Target, phenylacetate-CoA oxygenase subunit PaaJ from Bacteroidota: MDTIKAIYASLEKVMDPEIPVLNVLEMGMITDVQQDEKGIHIKMIPTFSACPAISVIRQSISDTVSKDLHLPVEVSVDAAIQWNSNRLTETAKEKLRGFGIAAPPVHHGEIEADMLLHVTCPHCGSDNTFMRSPFGATLCRAMHFCRQCGMMFEQFKPLT

Starting design, a 64-residue minibinder: NDREILRRARRFIRRHRAETRRIVEETYHDPDEMARRMMDLQAKHGVTDKKESFLIAVLALPDQ

Predicted complex (target, then binder):
């Protein structure tokens, strides 16, 4: 098996601790994967610079990949790239909606008010919704209410 | 109208950058406390529009 493909297969098993239905690849957190004579080198980015889970995620990547590949693994933060919500894969967005979280729309470098305030209900597909709270279970999320089906739901907020 | 509200929210954050950054830094692990302190700051400065208030809180989360 191609070692790079095996590393990616291993990364698919590393779940985000805040949104456990998504792995680090689906979250768009992996920016580089290299192998050389010293081992495996992985660059990642957090969704926030002050993310309290970054060390947990880095350790989980290192532990999972080194166990699967039997090679030394170095995980570093990629200072050249800032995470933004367009990095979420289409698979990730489908999983978010299936989990009851409205996925962020594609943005073009600026966040429009309707992206935050006018969100499609992931339960029934209605646009008749409004924001109830600017934060949900985490700071990346907001709470909304659907007037059509009566469900509360979280939004994964767009971020540039 | 939503564009105007967004512009006001961004202006608020720009004018109160040190205070909004302090609130985020001090309450990062506690979304309920962050929301409360953001609302207090906004009330102190006369923000009354509910949409504007929510946008301020959402957009105050920093770039990394």
């Amino acid at each position: 098996m191609d070692t790079i493909k095996a590393i990616y297969a291993s990364l698919e098993k590393v779940m985000d601790p805040e949104i456990p239905v998504l792995n680090v690849l689906e979250m768009g957190m992996i920016t580089d994967v290299q192998q050389d004579e010293k081992g495996i080198h992985i660059k990642m980015i957090p969704t926030f610079s002050a993310c309290p889970a970054i060390s947990v995620i880095r350790q989980s990547i290192s532990d999972t990949v080194s166990k699967d590949l039997h090679l030394p693994v170095e995980v570093s933060v990629d200072a050249a790239i800032q995470w933004n919500s367009n990095r979420l894969t289409e698979t990730a967005k489908e999983k978010l909606r299936g989990f009851g979280i409205a996925a962020p729309p594609v943005h073009h470098g600026e966040i429009e008010a309707d992206m935050l305030l006018h969100v499609t209900c992931p339960h029934c597909g209605s646009d008749n919704t409004f924001m109830r709270s600017p934060f949900g279970a985490t700071l990346c999320r907001a709470m909304h209410f659907c007037r059509q089906c009566g469900m509360m739901f979280e939004q994964f907020k767009p971020l540039t | 109208n939503d564009r105007e509200i967004l512009r006001r929210a961004r202006r608020f954050i720009r004018r109160h950058r040190a205070e909004t950054r302090r609130i985020v830094e001090e309450t990062y692990h506690d979304p309920d406390e962050m929301a409360r302190r953001m609302m207090d700051l906004q009330a102190k400065h006369g923000v009354t529009d509910k949409k504007e208030s929510f946008l301020i809180a959402v957009l105050a989360l920093p770039d990394q």

All structures and effects described here were predicted by modelling, and none was tested experimentally.

The first mutant introduced A35R and F54G into the starting sequence, the initial working design, and the predicted change in binding was a decrease. Binder A35, in helix 2, had rested against target F135, and binder F54, in helix 3, against target M131, R132 and P134. The mutant could not be placed reliably. Arginine may have crowded F135, while glycine removed an aromatic ring and may have loosened the helix, but the effects were not separated.

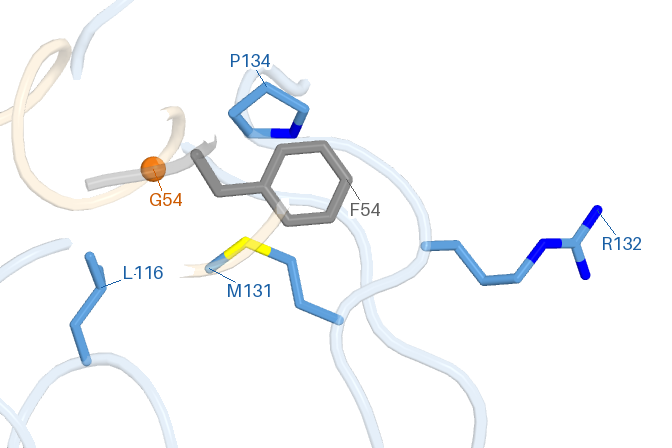
Binder F54G beside target L116, M131, R132 and P134, with the old side chain gray, the new one orange and target residues blue. Each close-up shows one of several predicted models, with close polar atoms joined by dashes; only those that persist from model to model count as bonds in the text.

With R3Y and P31F together, predicted binding worsened. Binder R3, in helix 1, had only grazed target E112, whereas binder P31, in helix 2, had nestled against the target loop at F135, T138 and L139. The new contacts were uncertain. Phenylalanine may have been too large for the space proline occupied, although a cost from the tyrosine could not be excluded.

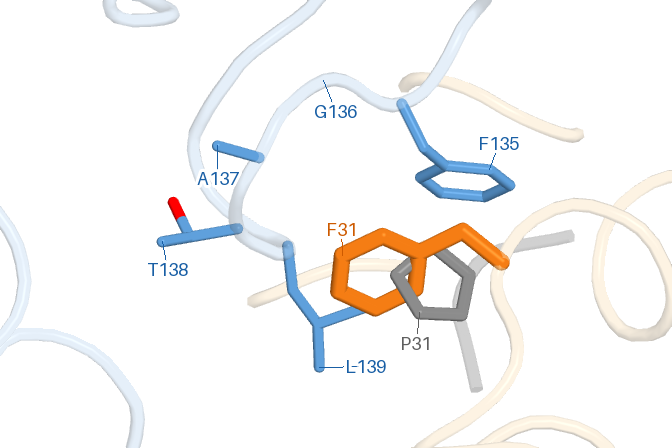
Binder P31F with the target loop from F135 to L139.

Computationally, the mutant carrying L6F and D63S bound comparably to the working design. In binder helix 1, F6 kept the leucine's contacts with target E112 and A113 and also reached I111. Binder D63, a loop residue, had brushed target S49 and Q82; serine instead formed a hydrogen bond to the backbone of target T160. These new contacts brought no evident net benefit, and neither substitution was kept.

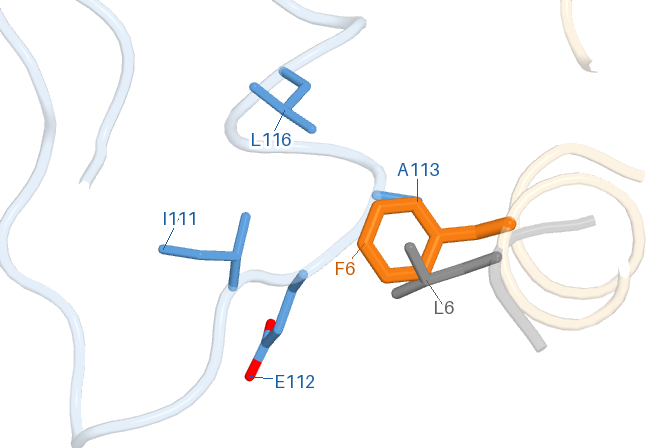
Binder L6F with target I111, E112, A113 and L116.

In models of the complex, the D2E mutant bound less favorably than the working design. Binder D2, in helix 1, had formed a hydrogen bond to target H118, and no dependable arrangement emerged with glutamate. Since glutamate keeps the charge and adds only a methylene group, the reach of the carboxylate probably mattered.

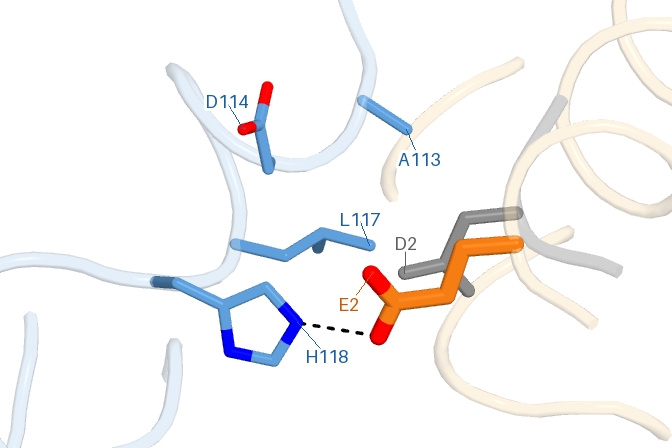
Binder D2E with target A113, D114, L117 and H118.

Swapped into the working design, L55Y impaired predicted binding. Binder L55, in helix 3, had lain against L116 and L117 of a target helix. Where the tyrosine would sit remained unresolved, but its bulky ring and polar hydroxyl plausibly suited this aliphatic surface less well than leucine.

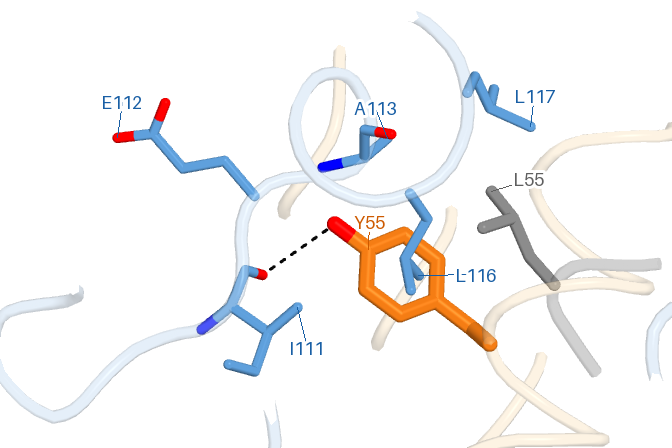
Binder L55Y with target I111, E112, A113, L116 and L117.

For P31K combined with F54I, the computed effect on binding was a decrease. Binder P31 had contacted target F135, T138 and L139, and binder F54 had covered target M131, R132 and P134; the mutant gave no trustworthy complex. Lysine brought a flexible, charged chain to a largely nonpolar patch, and isoleucine lacked the flat face of phenylalanine. Either could have been responsible.

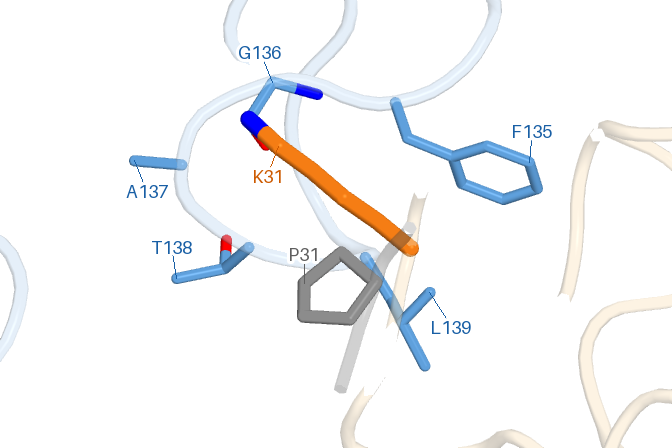
Binder P31K with target F135, G136, A137, T138 and L139.

Binding with A43V and H45Y was predicted to worsen. Both positions lay in binder helix 2, neither had touched the target consistently, and the mutant's placement was uncertain, so contacts did not explain the result. An indirect effect on the binder's fold was possible, since valine favors helices less than alanine does.

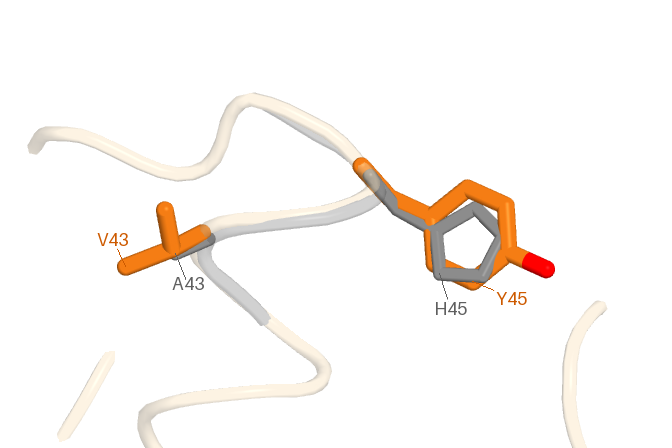
Binder A43V and H45Y, with no target residue near enough to be drawn.

By computation, the binder carrying K51D bound more favorably than the working design, and it took over that role. In binder helix 3, aspartate lay against target L117 as lysine had, while binder D2 gained a contact with target A113. The shorter, oppositely charged side chain may have let the binder settle differently, but the contacts showed no charge pairing to account for the gain.

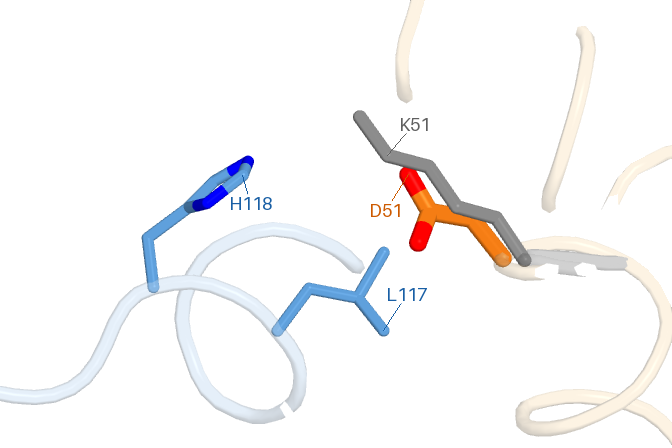
Binder K51D with target L117 and H118.

In the modelled complex, the F54Y mutant bound far less favorably than the working design. Binder F54 had sat against the target surface around M131 and P134, and the mutant could not be positioned with confidence. Tyrosine adds only a hydroxyl, which suggested a snug, nonpolar site lacking either the room or a hydrogen-bonding partner for that group.

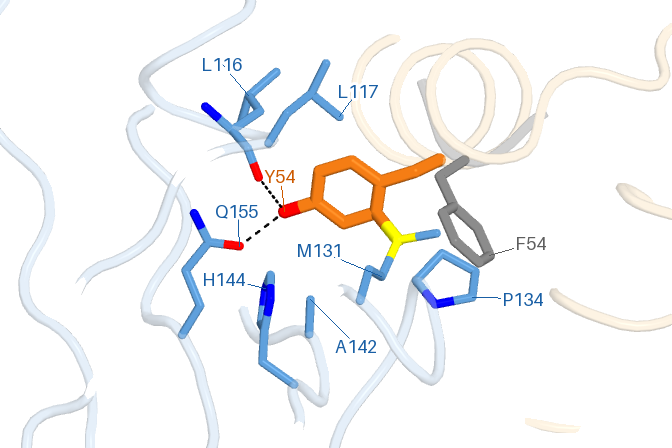
Binder F54Y with target L116, L117, M131, P134, A142, H144 and Q155.

Introduced into the working design, L55A severely impaired predicted binding. Binder L55 had by then been in contact with target A113, L116 and L117. No reliable structure was obtained, but a methyl group would probably have left a gap against this helix. Together with L55Y, the result pointed to a need for a medium-sized hydrophobic side chain.

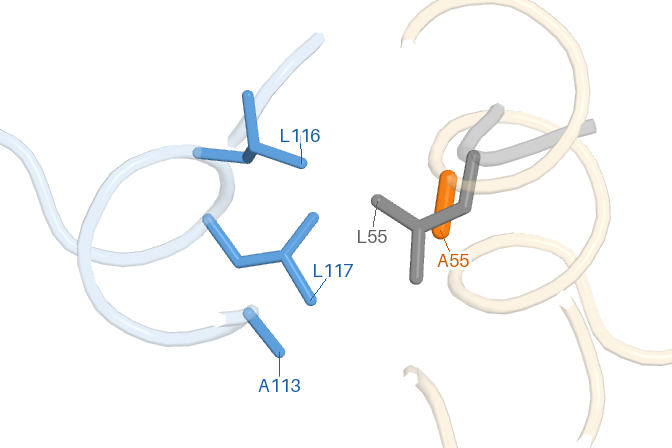
Binder L55A with target A113, L116 and L117.

For P62L, the predicted change in binding was an increase, and the substitution was carried forward alongside K51D. Proline, at the end of binder helix 3, had made no lasting target contact. Leucine reached target I111, as binder L59 now did too. Some contacts lapsed: binder L55 with target L116, binder V58 with target P134, and binder L61 with target F135. Hydrophobic cover of I111, perhaps aided by a more regular helix without proline, apparently outweighed these losses.

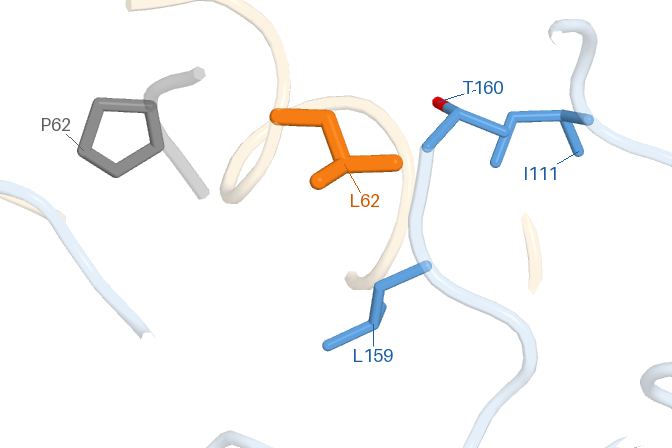
Binder P62L with target I111, L159 and T160.

With D2I, computed binding worsened sharply. Binder D2 had touched target A113 and formed a hydrogen bond to target H118. The mutant's geometry was unresolved, but an isoleucine side chain cannot make that bond, and the substitution also removed a negative charge of the kind that often stabilizes the start of a helix.

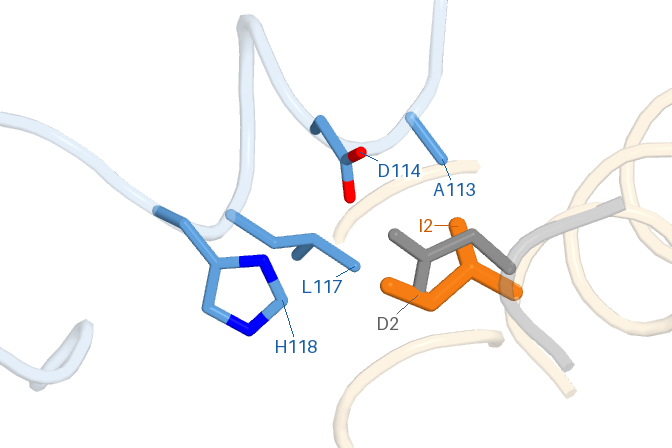
Binder D2I with target A113, D114, L117 and H118.

Computationally, the mutant carrying M34V and L55Y bound much less favorably than the working design. Binder M34, in helix 2, had spanned target F135 and L139, while binder L55 had met target A113 and L117. Their replacements could not be located reliably. L55Y had already been unfavorable alone in an earlier background; the short, branched valine may have added to the cost, but its share was not isolated.

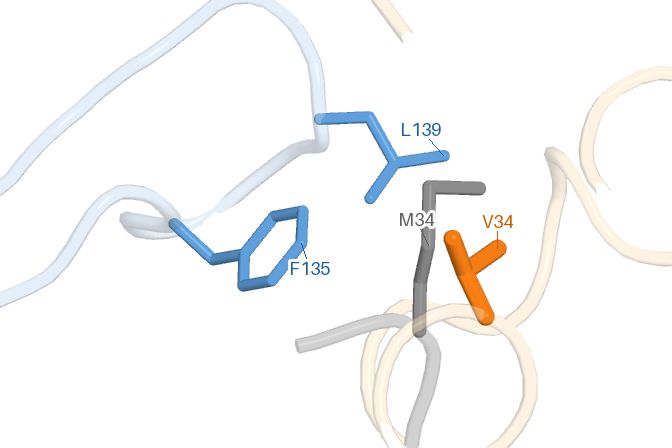
Binder M34V with target F135 and L139.

Modelled with the target, the mutant bearing D2Y and L62Y bound far less favorably than the working design. It gave up the aspartate that had engaged target A113 and H118 and the leucine that had covered target I111, and it yielded no convincing complex. The loss agreed with the other substitutions at binder position 2, although a larger, more polar residue at position 62 might also have contributed.

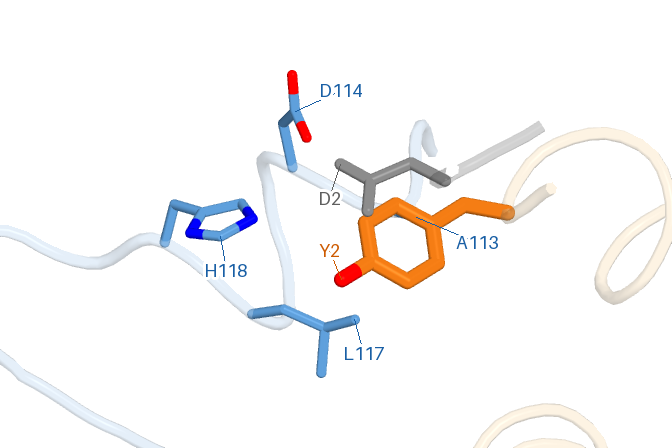
Binder D2Y with target A113, D114, L117 and H118.

Placed in the working design, L59F left predicted binding essentially unaltered and was not kept. In binder helix 3, phenylalanine retained the leucine's contact with target I111 and added target L116, which binder L55 also regained. However, binder Y28 lost target P52, binder F54 lost target S133, and binder L62 lost target I111. The larger ring seemed to redistribute the packing without improving it.

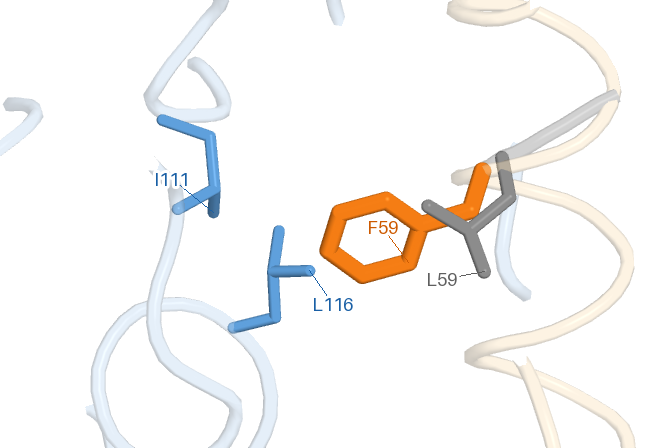
Binder L59F with target I111 and L116.

For M39A together with D51K, the computed change in binding was an increase, and this mutant became the working design. Position 39, in binder helix 2, had no persistent target contact as either residue. The restored lysine at binder position 51 kept target L117 and also reached target M131. Binder L6 gained target A113, and binder F54 gained target L116 and L117 while leaving R132. Because the opposite substitution, K51D, had been favorable earlier, lysine could not simply be called the better residue. Its value may have depended on P62L, or M39A may have helped indirectly.

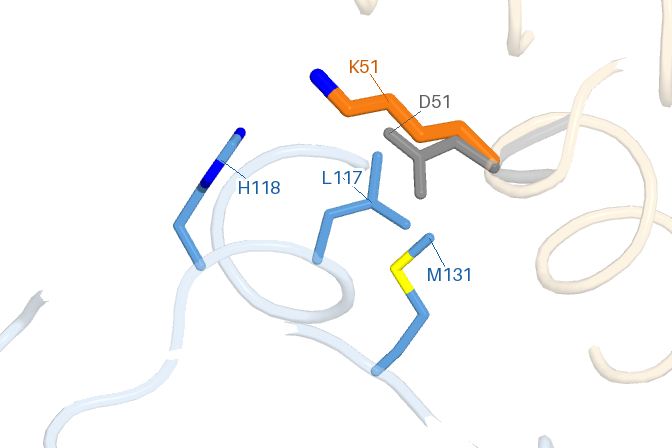
Binder D51K with target L117, H118 and M131.

With Y28F and M34R, binding was predicted to worsen greatly, and the working design was retained. Binder Y28, in a loop, had leaned on target P52, and binder M34 on target F135 and L139. The new contacts could not be established. Arginine would have put a charge against a hydrophobic patch, a plausible cause, but loss of the tyrosine hydroxyl was not examined separately.

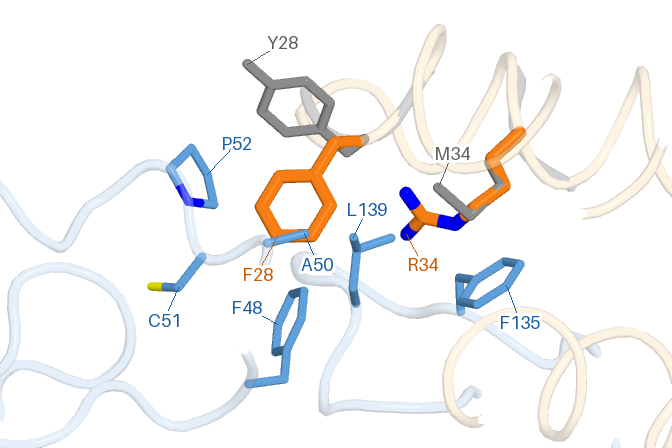
Binder Y28F and M34R, laid onto the earlier design's pose, with target F48, A50, C51, P52, F135 and L139.

The best design overall carried M39A and P62L, with position 51 back at lysine, and was predicted to bind far better than the starting design: NDREILRRARRFIRRHRAETRRIVEETYHDPDEMARRMADLQAKHGVTDKKESFLIAVLALLDQ

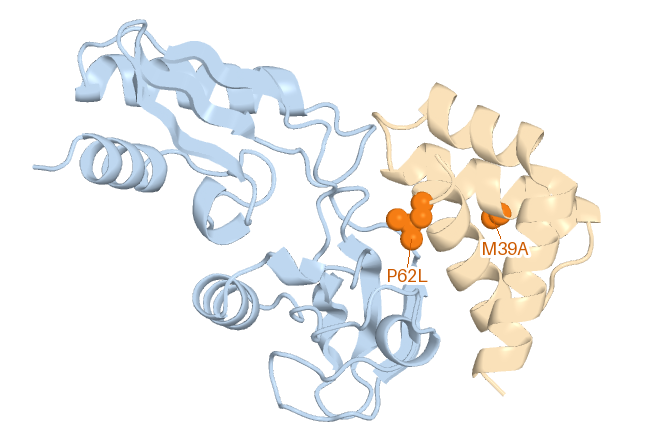
The whole final complex, with the target pale blue, the binder pale orange and side chains that differ from the start as orange spheres.

Against this target, the predictions favored a closely fitted hydrophobic face centered on binder helix 3. Phenylalanine was preferred at binder position 54, amid target L116, L117, M131, S133, P134 and A142, and leucine at position 55, against target A113, L116 and L117. Leucine at binder position 62 extended this face, joining L59 over target I111, and binder A57, V58 and L61 supplied further nonpolar contacts but were never varied. On helix 2, compact P31 and A35 and flexible, nonpolar M34 covered the target loop from F135 to L139, although these positions were changed only in double mutants. On helix 1, aspartate was favored at position 2, where it formed a hydrogen bond to target H118. Binder position 51 showed no consistent charge preference.

The predictions argued against lengthening or removing the acidic side chain of binder D2, adding a hydroxyl to F54, and replacing L55 with a much smaller or bulkier residue. Less certainly, they disfavored charge or bulk facing the target loop around F135. Aromatic rings at binder positions 6 and 59 were tolerated, but their added contacts came with no clear gain in predicted binding.